# Ranking antibody variants against a Rhizobium GreA/GreB domain protein

A leucine on one strand of the target sits where both antibody chains meet it, flanked by a glutamate and an isoleucine. The target is the transcription elongation factor GreA/GreB C-terminal domain-containing protein from Rhizobium, possibly just one domain of it, and the binder is an antibody Fv. All structures and binding outcomes here are computer predictions, not measurements.

Target sequence: MFKAEEAIAELDKALALSGELISLYRYEGNVSPRIKAHEVTVNAFVRPVKNDELVGDIKLTDLVVIISPSGLGGLAPLKKSDKVLVDGRELNIEIPKPIRMRNVLVRYTLLARG

Starting design: VH: QVQLQQSGPRLVRPSQTLSLTCAISGDSISRSTATWSWIRQSPSRGLEWLGRTYADPDIGNDYAVSVKSRITVNPDTSRNQFTLQLNSVTPEDTALYYCARAISRRRRGLRTLFDYWGQGTLVTVSS VL: QSALTQPASVSGSPGQSITISCTGTSSDIGAIKLVNWYQQHPDKAPKVLLYEVSKRASGVSSRFSGSKSGNTASLTISGLQAEDQADYHCSSLTTNSKWVFGGGTKLTVL

Predicted starting complex, target first:
């Protein structure tokens, strides 16, 4: 039987082995230039949206970003309009979908859009 | 060949603002593949990263926690330079200040390699 | 105090190999494979030697090699030469996206 902590540990291992480093952050205040309130660097799997995922307002140019809850610190829980830096581009998190096992967060699947 | 040329005063009185400029040749500050940092060096603390600005002006700056309340890093794309302002200085801010470029060797990588550094500016904070 | 721990000094004779350690935490070296090494000669700016733990920067001799185990990274210089006498600094990115450096190691070539 898999426990939530074992699922997180396996994801962390996979992300460390085969993922890429990304930055996640949230801006504070309404001033310009904006100041990052929380920023973390984590491993992630990044891929384009697949054709069979084009439902609602999801676009073919969107990215799917898969991360572990590990290392999110004060940024968790993730919100719509949080940012991810991928390939030198700041993308907006449109959907911060939490994945849970027995009500314990074990993964986020993020939809990111530039 | 990329070169970073620093300028600014070498003596600053306590409570004043330390201001330094880093002029860039052989590269463009607006290039999306690099970030631009200030790093200082002192005998007691060694090298200490202070903050960075991004090539994309829409991406917010990042600063070290120790100086976040007093620091501003300003890019100036029209002059191909960036500046450091450190407010309310004390003698503990006495250090050799460097500007540096950070790049990635990977297409998808974060900018993690300080490959070019300025010549350094020794700034003394003293009455 | 620096965030990463390095020995203050290290010495060796020409032709020998030496190793400089850099110890951090599970929130920097232990979490992220972004350890860099910089060489600094007197009155000069630091110059990158290694990045991403073990990759050599352009023009850097294969005598310089790097490794990492747990929270500790190592720089090894083989075939020590007089011009290797310098200060050596390690750095890592933290999981909070801040850079931290070691205190530096002075290498003396006898």
């Amino acid at each position: 039987m898999f426990k939530a902590e074992e699922a997180i540990a396996e994801l962390d291992k996979a992300l460390a082995l085969s993922g890429e480093l990304i930055s996640l952050y949230r801006y504070e205040g309404n001033v310009s230039p904006r100041i990052k309130a929380h920023e973390v660097t984590v491993n992630a799997f990044v891929r384009p949206v697949k054709n069979d995922e084009l439902v609602g307002d999801i676009k073919l140019t969107d990215l799917v970003v898969i991360i572990s809850p590990s290392g999110l610190g004060g940024l968790a829980p993730l919100k719509k309009s949080d940012k991810v830096l991928v390939d030198g581009r700041e993308l907006n998190i449109e959907i911060p979908k939490p994945i849970r096992m027995r009500n314990v967060l074990v993964r986020y699947t993020l939809l990111a859009r530039g | 060949q990329v070169q970073l040329q620093q300028s600014g005063p070498r003596l600053v009185r306590p409570s004043q603002t330390l201001s330094l400029t880093c002029a860039i040749s052989g590269d463009s500050i607006s290039r999306s593949t690099a970030t631009w940092s200030w790093i200082r060096q002192s005998p007691s603390r060694g090298l200490e990263w202070l903050g960075r600005t991004y090539a994309d002006p829409d991406i917010g700056n990042d600063y070290a926690v120790s100086v976040k309340s007093r620091i501003t890093v300003n890019p100036d794309t029209s002059r191909n330079q960036f500046t450091l302002q450190l407010n309310s200085v004390t003698p503990e801010d006495t250090a050799l200040y460097y500007c540096a470029r950070a790049i990635s060797r990977r297409r998808r990588g974060l900018r993690t390699l300080f490959d070019y550094w300025g010549q350094g500016t020794l700034v003394t904070v003293s009455s | 105090q620096s965030a990463l721990t390095q020995p203050a000094s290290v010495s060796g004779s020409p032709g020998q190999s030496i190793t400089i350690s850099c110890t951090g935490t599970s929130s920097d070296i232990g979490a992220i494979k972004l350890v860099n090494w910089y060489q600094q000669h007197p009155d000069k700016a630091p110059k990158v030697l290694l990045y991403e733990v073990s990759k050599r920067a352009s023009g850097v001799s294969s005598r310089f090699s790097g490794s990492k185990s747990g929270n500790t990274a190592s720089l090894t210089i083989s075939g020590l030469q007089a011009e290797d006498q310098a200060d050596y600094h390690c750095s890592s990115l933290t999981t909070n996206s801040k850079w931290v450096f070691g205190g530096g190691t002075k290498l003396t070539v006898l």

HC and LC mark the binder's heavy and light chains, each numbered sequentially rather than by an antibody scheme. Every variant is made from, and compared with, the working design, meaning the best so far.

1. HC R108, in CDR-H3, forms a salt bridge with target E20 and rests against target D87. Is the HC R108N variant predicted to be a stronger binder than the start, or a weaker one? Result: A much weaker one, so the start remains the working design. No reliable complex emerges. Asparagine is short and neutral, and probably cannot replace arginine beside two acidic residues.

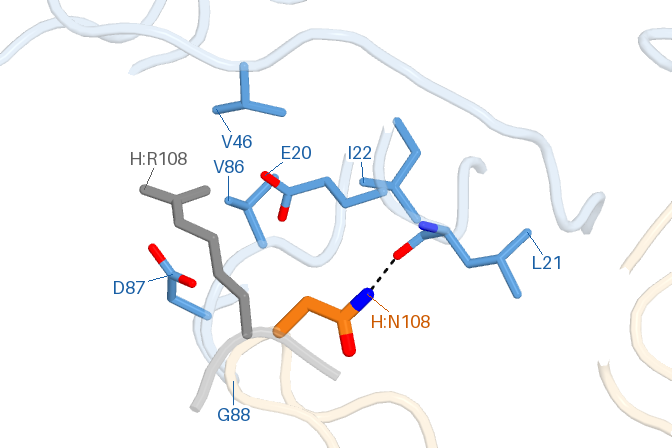
HC R108N near target E20, V46 and D87, with the old side chain gray, the new one orange and target residues blue. Throughout, dashed lines are the polar contacts of just the one model drawn; the discussion ignores those that don't recur across predictions.

2. HC A55, in CDR-H2, makes no lasting contact with the target. What is the expected effect of HC A55G on binding? Result: It is expected to enhance binding, and is carried forward. Glycine makes no lasting contact either, so the contacts do not explain the gain, though extra backbone freedom may help the loop settle.

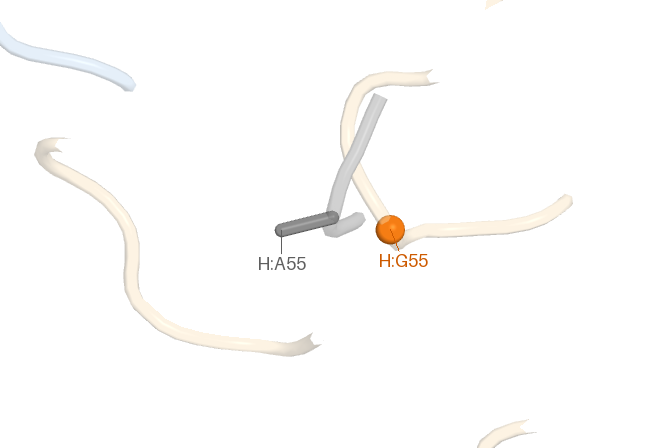
HC A55G, with no target residue near enough to draw.

3. In CDR-H2, HC P57 has no steady partner, while HC G60 makes backbone hydrogen bonds to target Y27 and K36. True or false: with HC P57S/G60P, predicted binding falls below that of the working design. Result: False; it is predicted to bind better, and both substitutions stay. HC S57 remains free, and HC P60 lies against target Y27 and K36. In CDR-H3, HC R106 and G109 gain contact with target E20, while HC R108 loses its salt bridge there and gains a backbone hydrogen bond with target D87. LC L93 and S97 lose packing. A proline ring plausibly suits the tyrosine ring and lysine's carbon chain, but neither substitution is tested alone.

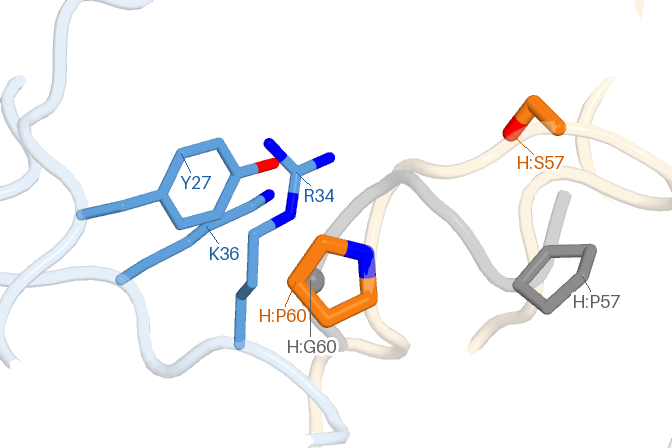
HC P57S/G60P with target Y27, R34 and K36.

4. HC D58, in CDR-H2, makes a backbone hydrogen bond to target R34, and LC K33, in CDR-L1, has no stable contact. Which better describes HC D58N/LC K33R: a stronger predicted binder, or a weaker one? Result: A stronger one, which becomes the working design. HC N58 keeps the bond, and LC R33 just grazes target A16. These small differences neither explain the gain nor show which substitution supplies it.

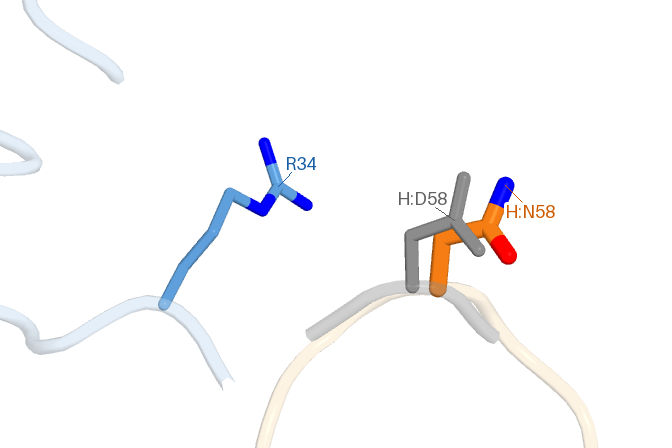
HC D58N beside target R34.

5. HC Y54, in CDR-H2, leans on target L85. HC R106, in CDR-H3, lies along target E20 and hydrogen-bonds to the backbone of target G19. How is HC Y54V/R106N expected to affect binding? Result: It is expected to diminish binding greatly, and is dropped. The antibody has no dependable placement. Both replacements are shorter and may fail to reach their partners.

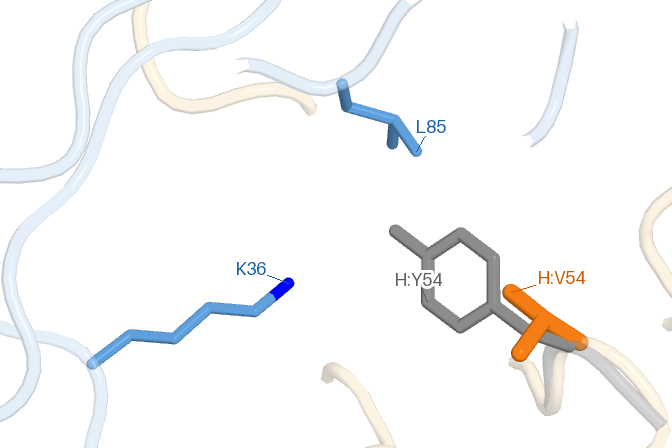
HC Y54V laid onto the earlier design's pose, with target K36 and L85.

6. In CDR-H3, HC R107 only brushes target E20 and D87. HC L110 nestles among target L21, I22, S23 and L85, and pairs backbones with the first of these. True or false: HC R107G/L110S is predicted to bind less well than the working design. Result: True, far less well, and it is set aside. HC G107 has no steady contact, and HC S110 scarcely reaches target L21. HC R106 and R108 also lose contacts, although LC L93 and S97 gain some. Losing leucine from a largely hydrophobic patch is a likely cause, but glycine may also loosen the loop.

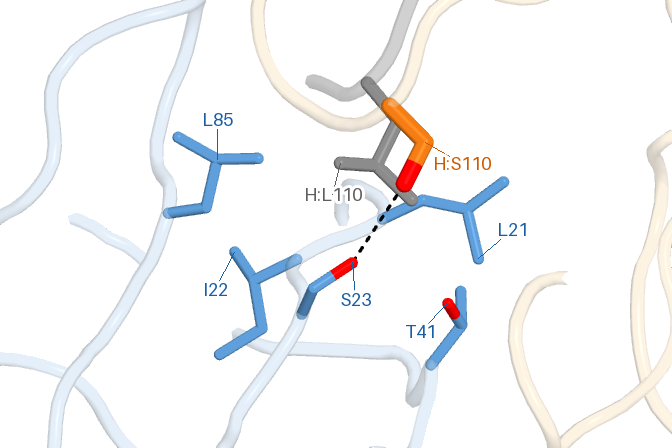
HC L110S with target L21, I22, S23 and L85.

7. Next to the lightly engaged HC R107, HC R108 lies against target E20, V46 and D87, holding the last by a salt bridge and a backbone hydrogen bond. Does HC R107H/R108D give a stronger predicted binder, or a weaker one? Result: A far weaker one, which is not kept. No convincing bound arrangement is found. Removing two arginines and bringing aspartate toward acidic residues probably turns attraction into repulsion.

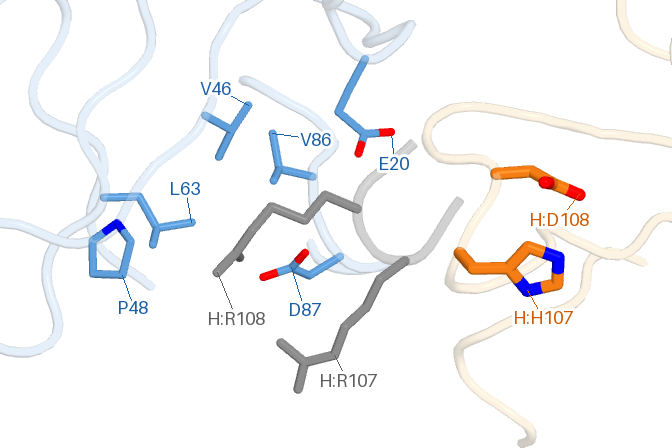
HC R107H/R108D overlaid on the earlier design's pose, with target E20, V46 and D87.

8. HC G109, in CDR-H3, makes a backbone hydrogen bond to target E20, and LC I32, in CDR-L1, sits against target L21 and T41. What should HC G109N/LC I32T do to binding? Result: It is expected to diminish binding sharply, so the working design stands. The binding geometry is uncertain. Asparagine may crowd a close backbone approach, and threonine may offer the target leucine too little nonpolar surface.

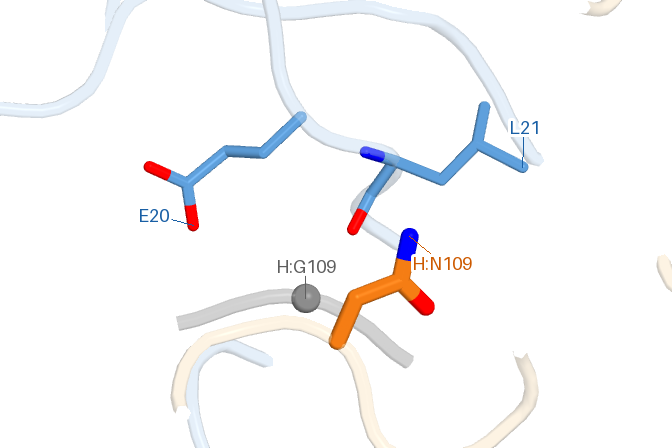
HC G109N beside target E20 and L21.

9. HC R106 engages target G19 and E20, while HC T112, also in CDR-H3, skims target L21. True or false: with HC R106G/T112V, modelled binding falls short of the working design's. Result: True, by a wide margin, and the variant is discarded. Neither new residue holds a contact. LC S97 gains hydrogen bonds, but HC Y54 leaves target L85, and HC R108 loses its packing and backbone bond with target D87. The arginine may help position the loop, though the valine's share is unknown.

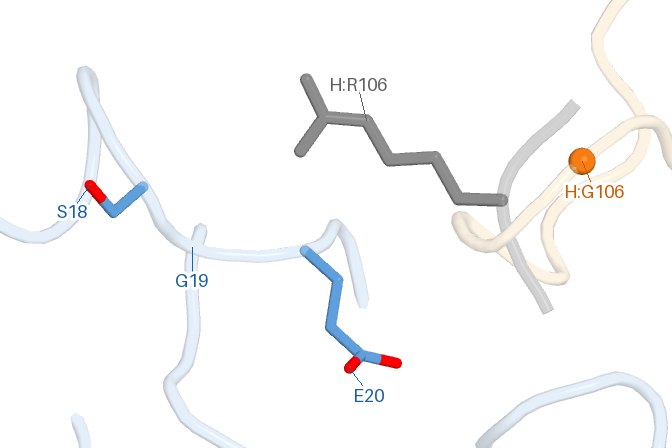
HC R106G with target S18, G19 and E20.

10. HC Y54V/R106M replaces the tyrosine on target L85 and the arginine on target G19 and E20. What is its expected effect? Result: Binding is expected to diminish greatly, and nothing is carried forward. No trustworthy pose appears. Methionine is long but lacks arginine's charge and hydrogen-bond donors. However, HC Y54V is shared with variant 5 and could account for both outcomes.

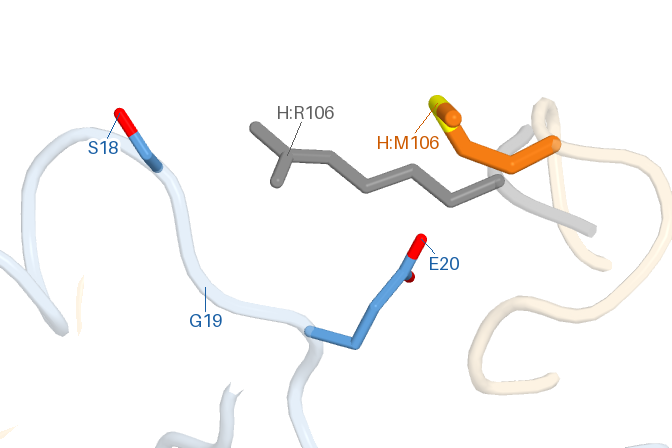
HC R106M placed on the earlier design's pose, with target S18, G19 and E20.

11. HC G109 and L110 make backbone hydrogen bonds to target E20 and L21, and the binder's leucine covers the adjoining hydrophobic patch. Is HC G109V/L110S a stronger or a weaker predicted binder? Result: A much weaker one, leaving the working design unchanged. Its contacts cannot be assigned reliably. Branched valine may distort the backbone approach, while small, polar serine probably leaves the patch uncovered.

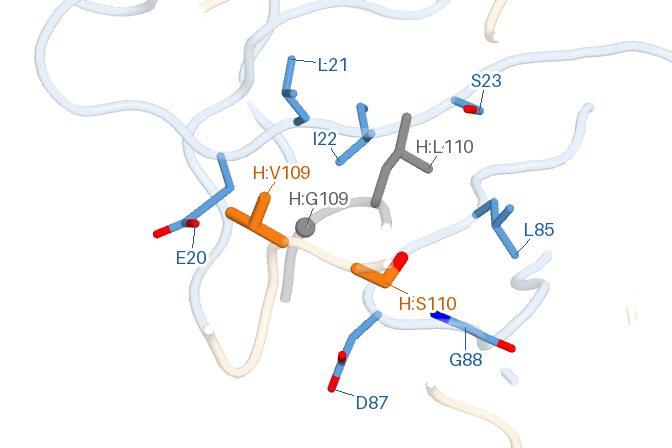
HC G109V/L110S with target E20, L21, I22 and L85.

12. In CDR-H3, HC R106 contacts target G19 and E20, and HC R111 lightly touches target D87 and G88. True or false: HC R106W/R111L lowers predicted binding. Result: True, and steeply, so it is rejected. No well-defined complex is obtained. Exchanging two positive side chains for hydrophobic ones probably suits this acidic surface poorly.

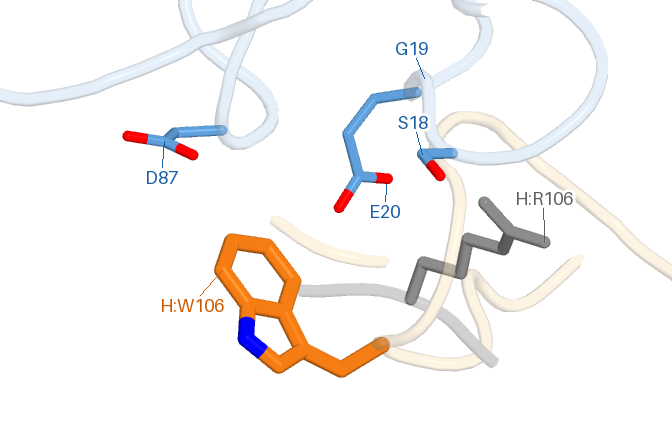
HC R106W laid onto the earlier design's pose, with target G19, E20 and D87.

13. HC G109 makes a backbone hydrogen bond to target E20, and LC S97, in CDR-L3, makes one to target T41. Which describes HC G109I/LC S97W: stronger predicted binding, or weaker? Result: Far weaker, and neither substitution is retained. The antibody cannot be placed with confidence. Both substitutions add bulk where the chains approach closely, so either could clash.

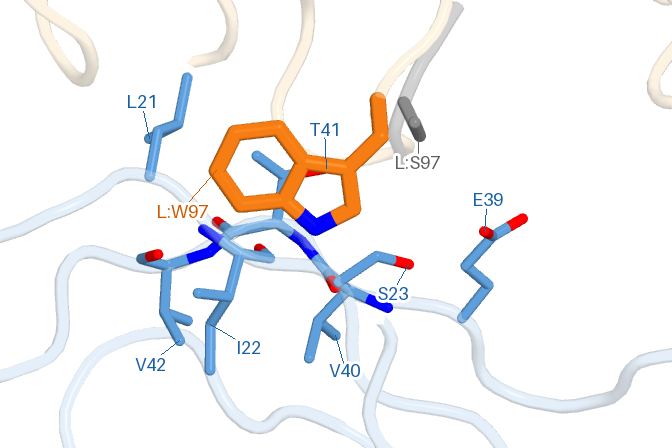
LC S97W overlaid on the earlier design's pose, with target S23, E39 and T41.

14. HC R107M/L110S changes the arginine that brushes target E20 and D87 and the leucine seated on target L21, I22, S23 and L85. What effect on binding is expected? Result: It is expected to diminish binding greatly, and is not adopted. HC M107 and S110 make only glancing contact with target E20 and L21, respectively. HC N58, R106 and R108 lose contacts, while HC Y54, LC L93 and LC S97 gain some. All three variants with HC L110S fare badly, which implicates the lost leucine without isolating it.

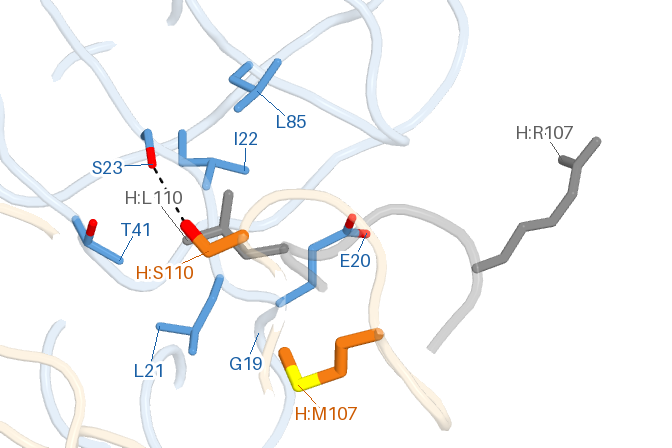
HC R107M/L110S with target E20, L21, I22 and L85.

The best design overall is variant 4, carrying HC A55G/P57S/D58N/G60P and LC K33R. It is predicted to bind far better than the start, with a confidently modelled interface.

Final design: VH: QVQLQQSGPRLVRPSQTLSLTCAISGDSISRSTATWSWIRQSPSRGLEWLGRTYGDSNIPNDYAVSVKSRITVNPDTSRNQFTLQLNSVTPEDTALYYCARAISRRRRGLRTLFDYWGQGTLVTVSS VL: QSALTQPASVSGSPGQSITISCTGTSSDIGAIRLVNWYQQHPDKAPKVLLYEVSKRASGVSSRFSGSKSGNTASLTISGLQAEDQADYHCSSLTTNSKWVFGGGTKLTVL

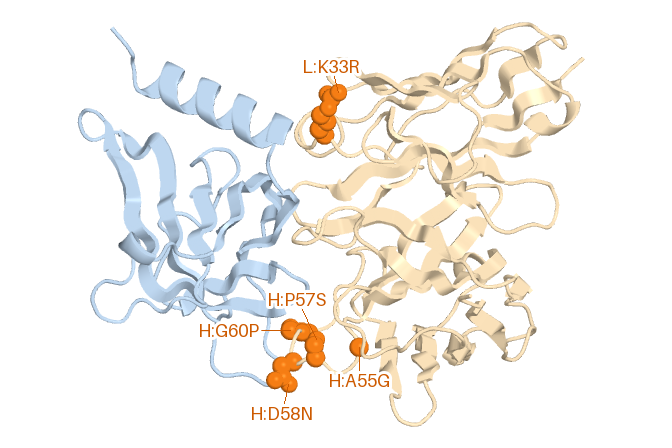
The whole final complex, with the target pale blue, the binder pale orange and side chains that differ from the start as orange spheres.

The predictions favor a CDR-H3 with long, positive side chains at HC 106 and 108 facing target E20 and D87, glycine at HC 109, and leucine at HC 110 against target L21, I22 and L85. Of these positions, only HC 108 is tested alone. Around them, the favored design places hydrophobic LC I32 and L34 on target L21, aromatic HC Y54 on target L85, and HC P60 on target Y27 and K36. Acidic HC D62 pairs with target K36, and small LC T95 and S97 make backbone hydrogen bonds with target T41.

The predicted gains come from variants that alter CDR-H2 and leave the CDR-H3 sequence intact. The predictions argue against removing or reversing that loop's positive charge, adding bulk at close backbone contacts, and shrinking the hydrophobic side chains that meet the target.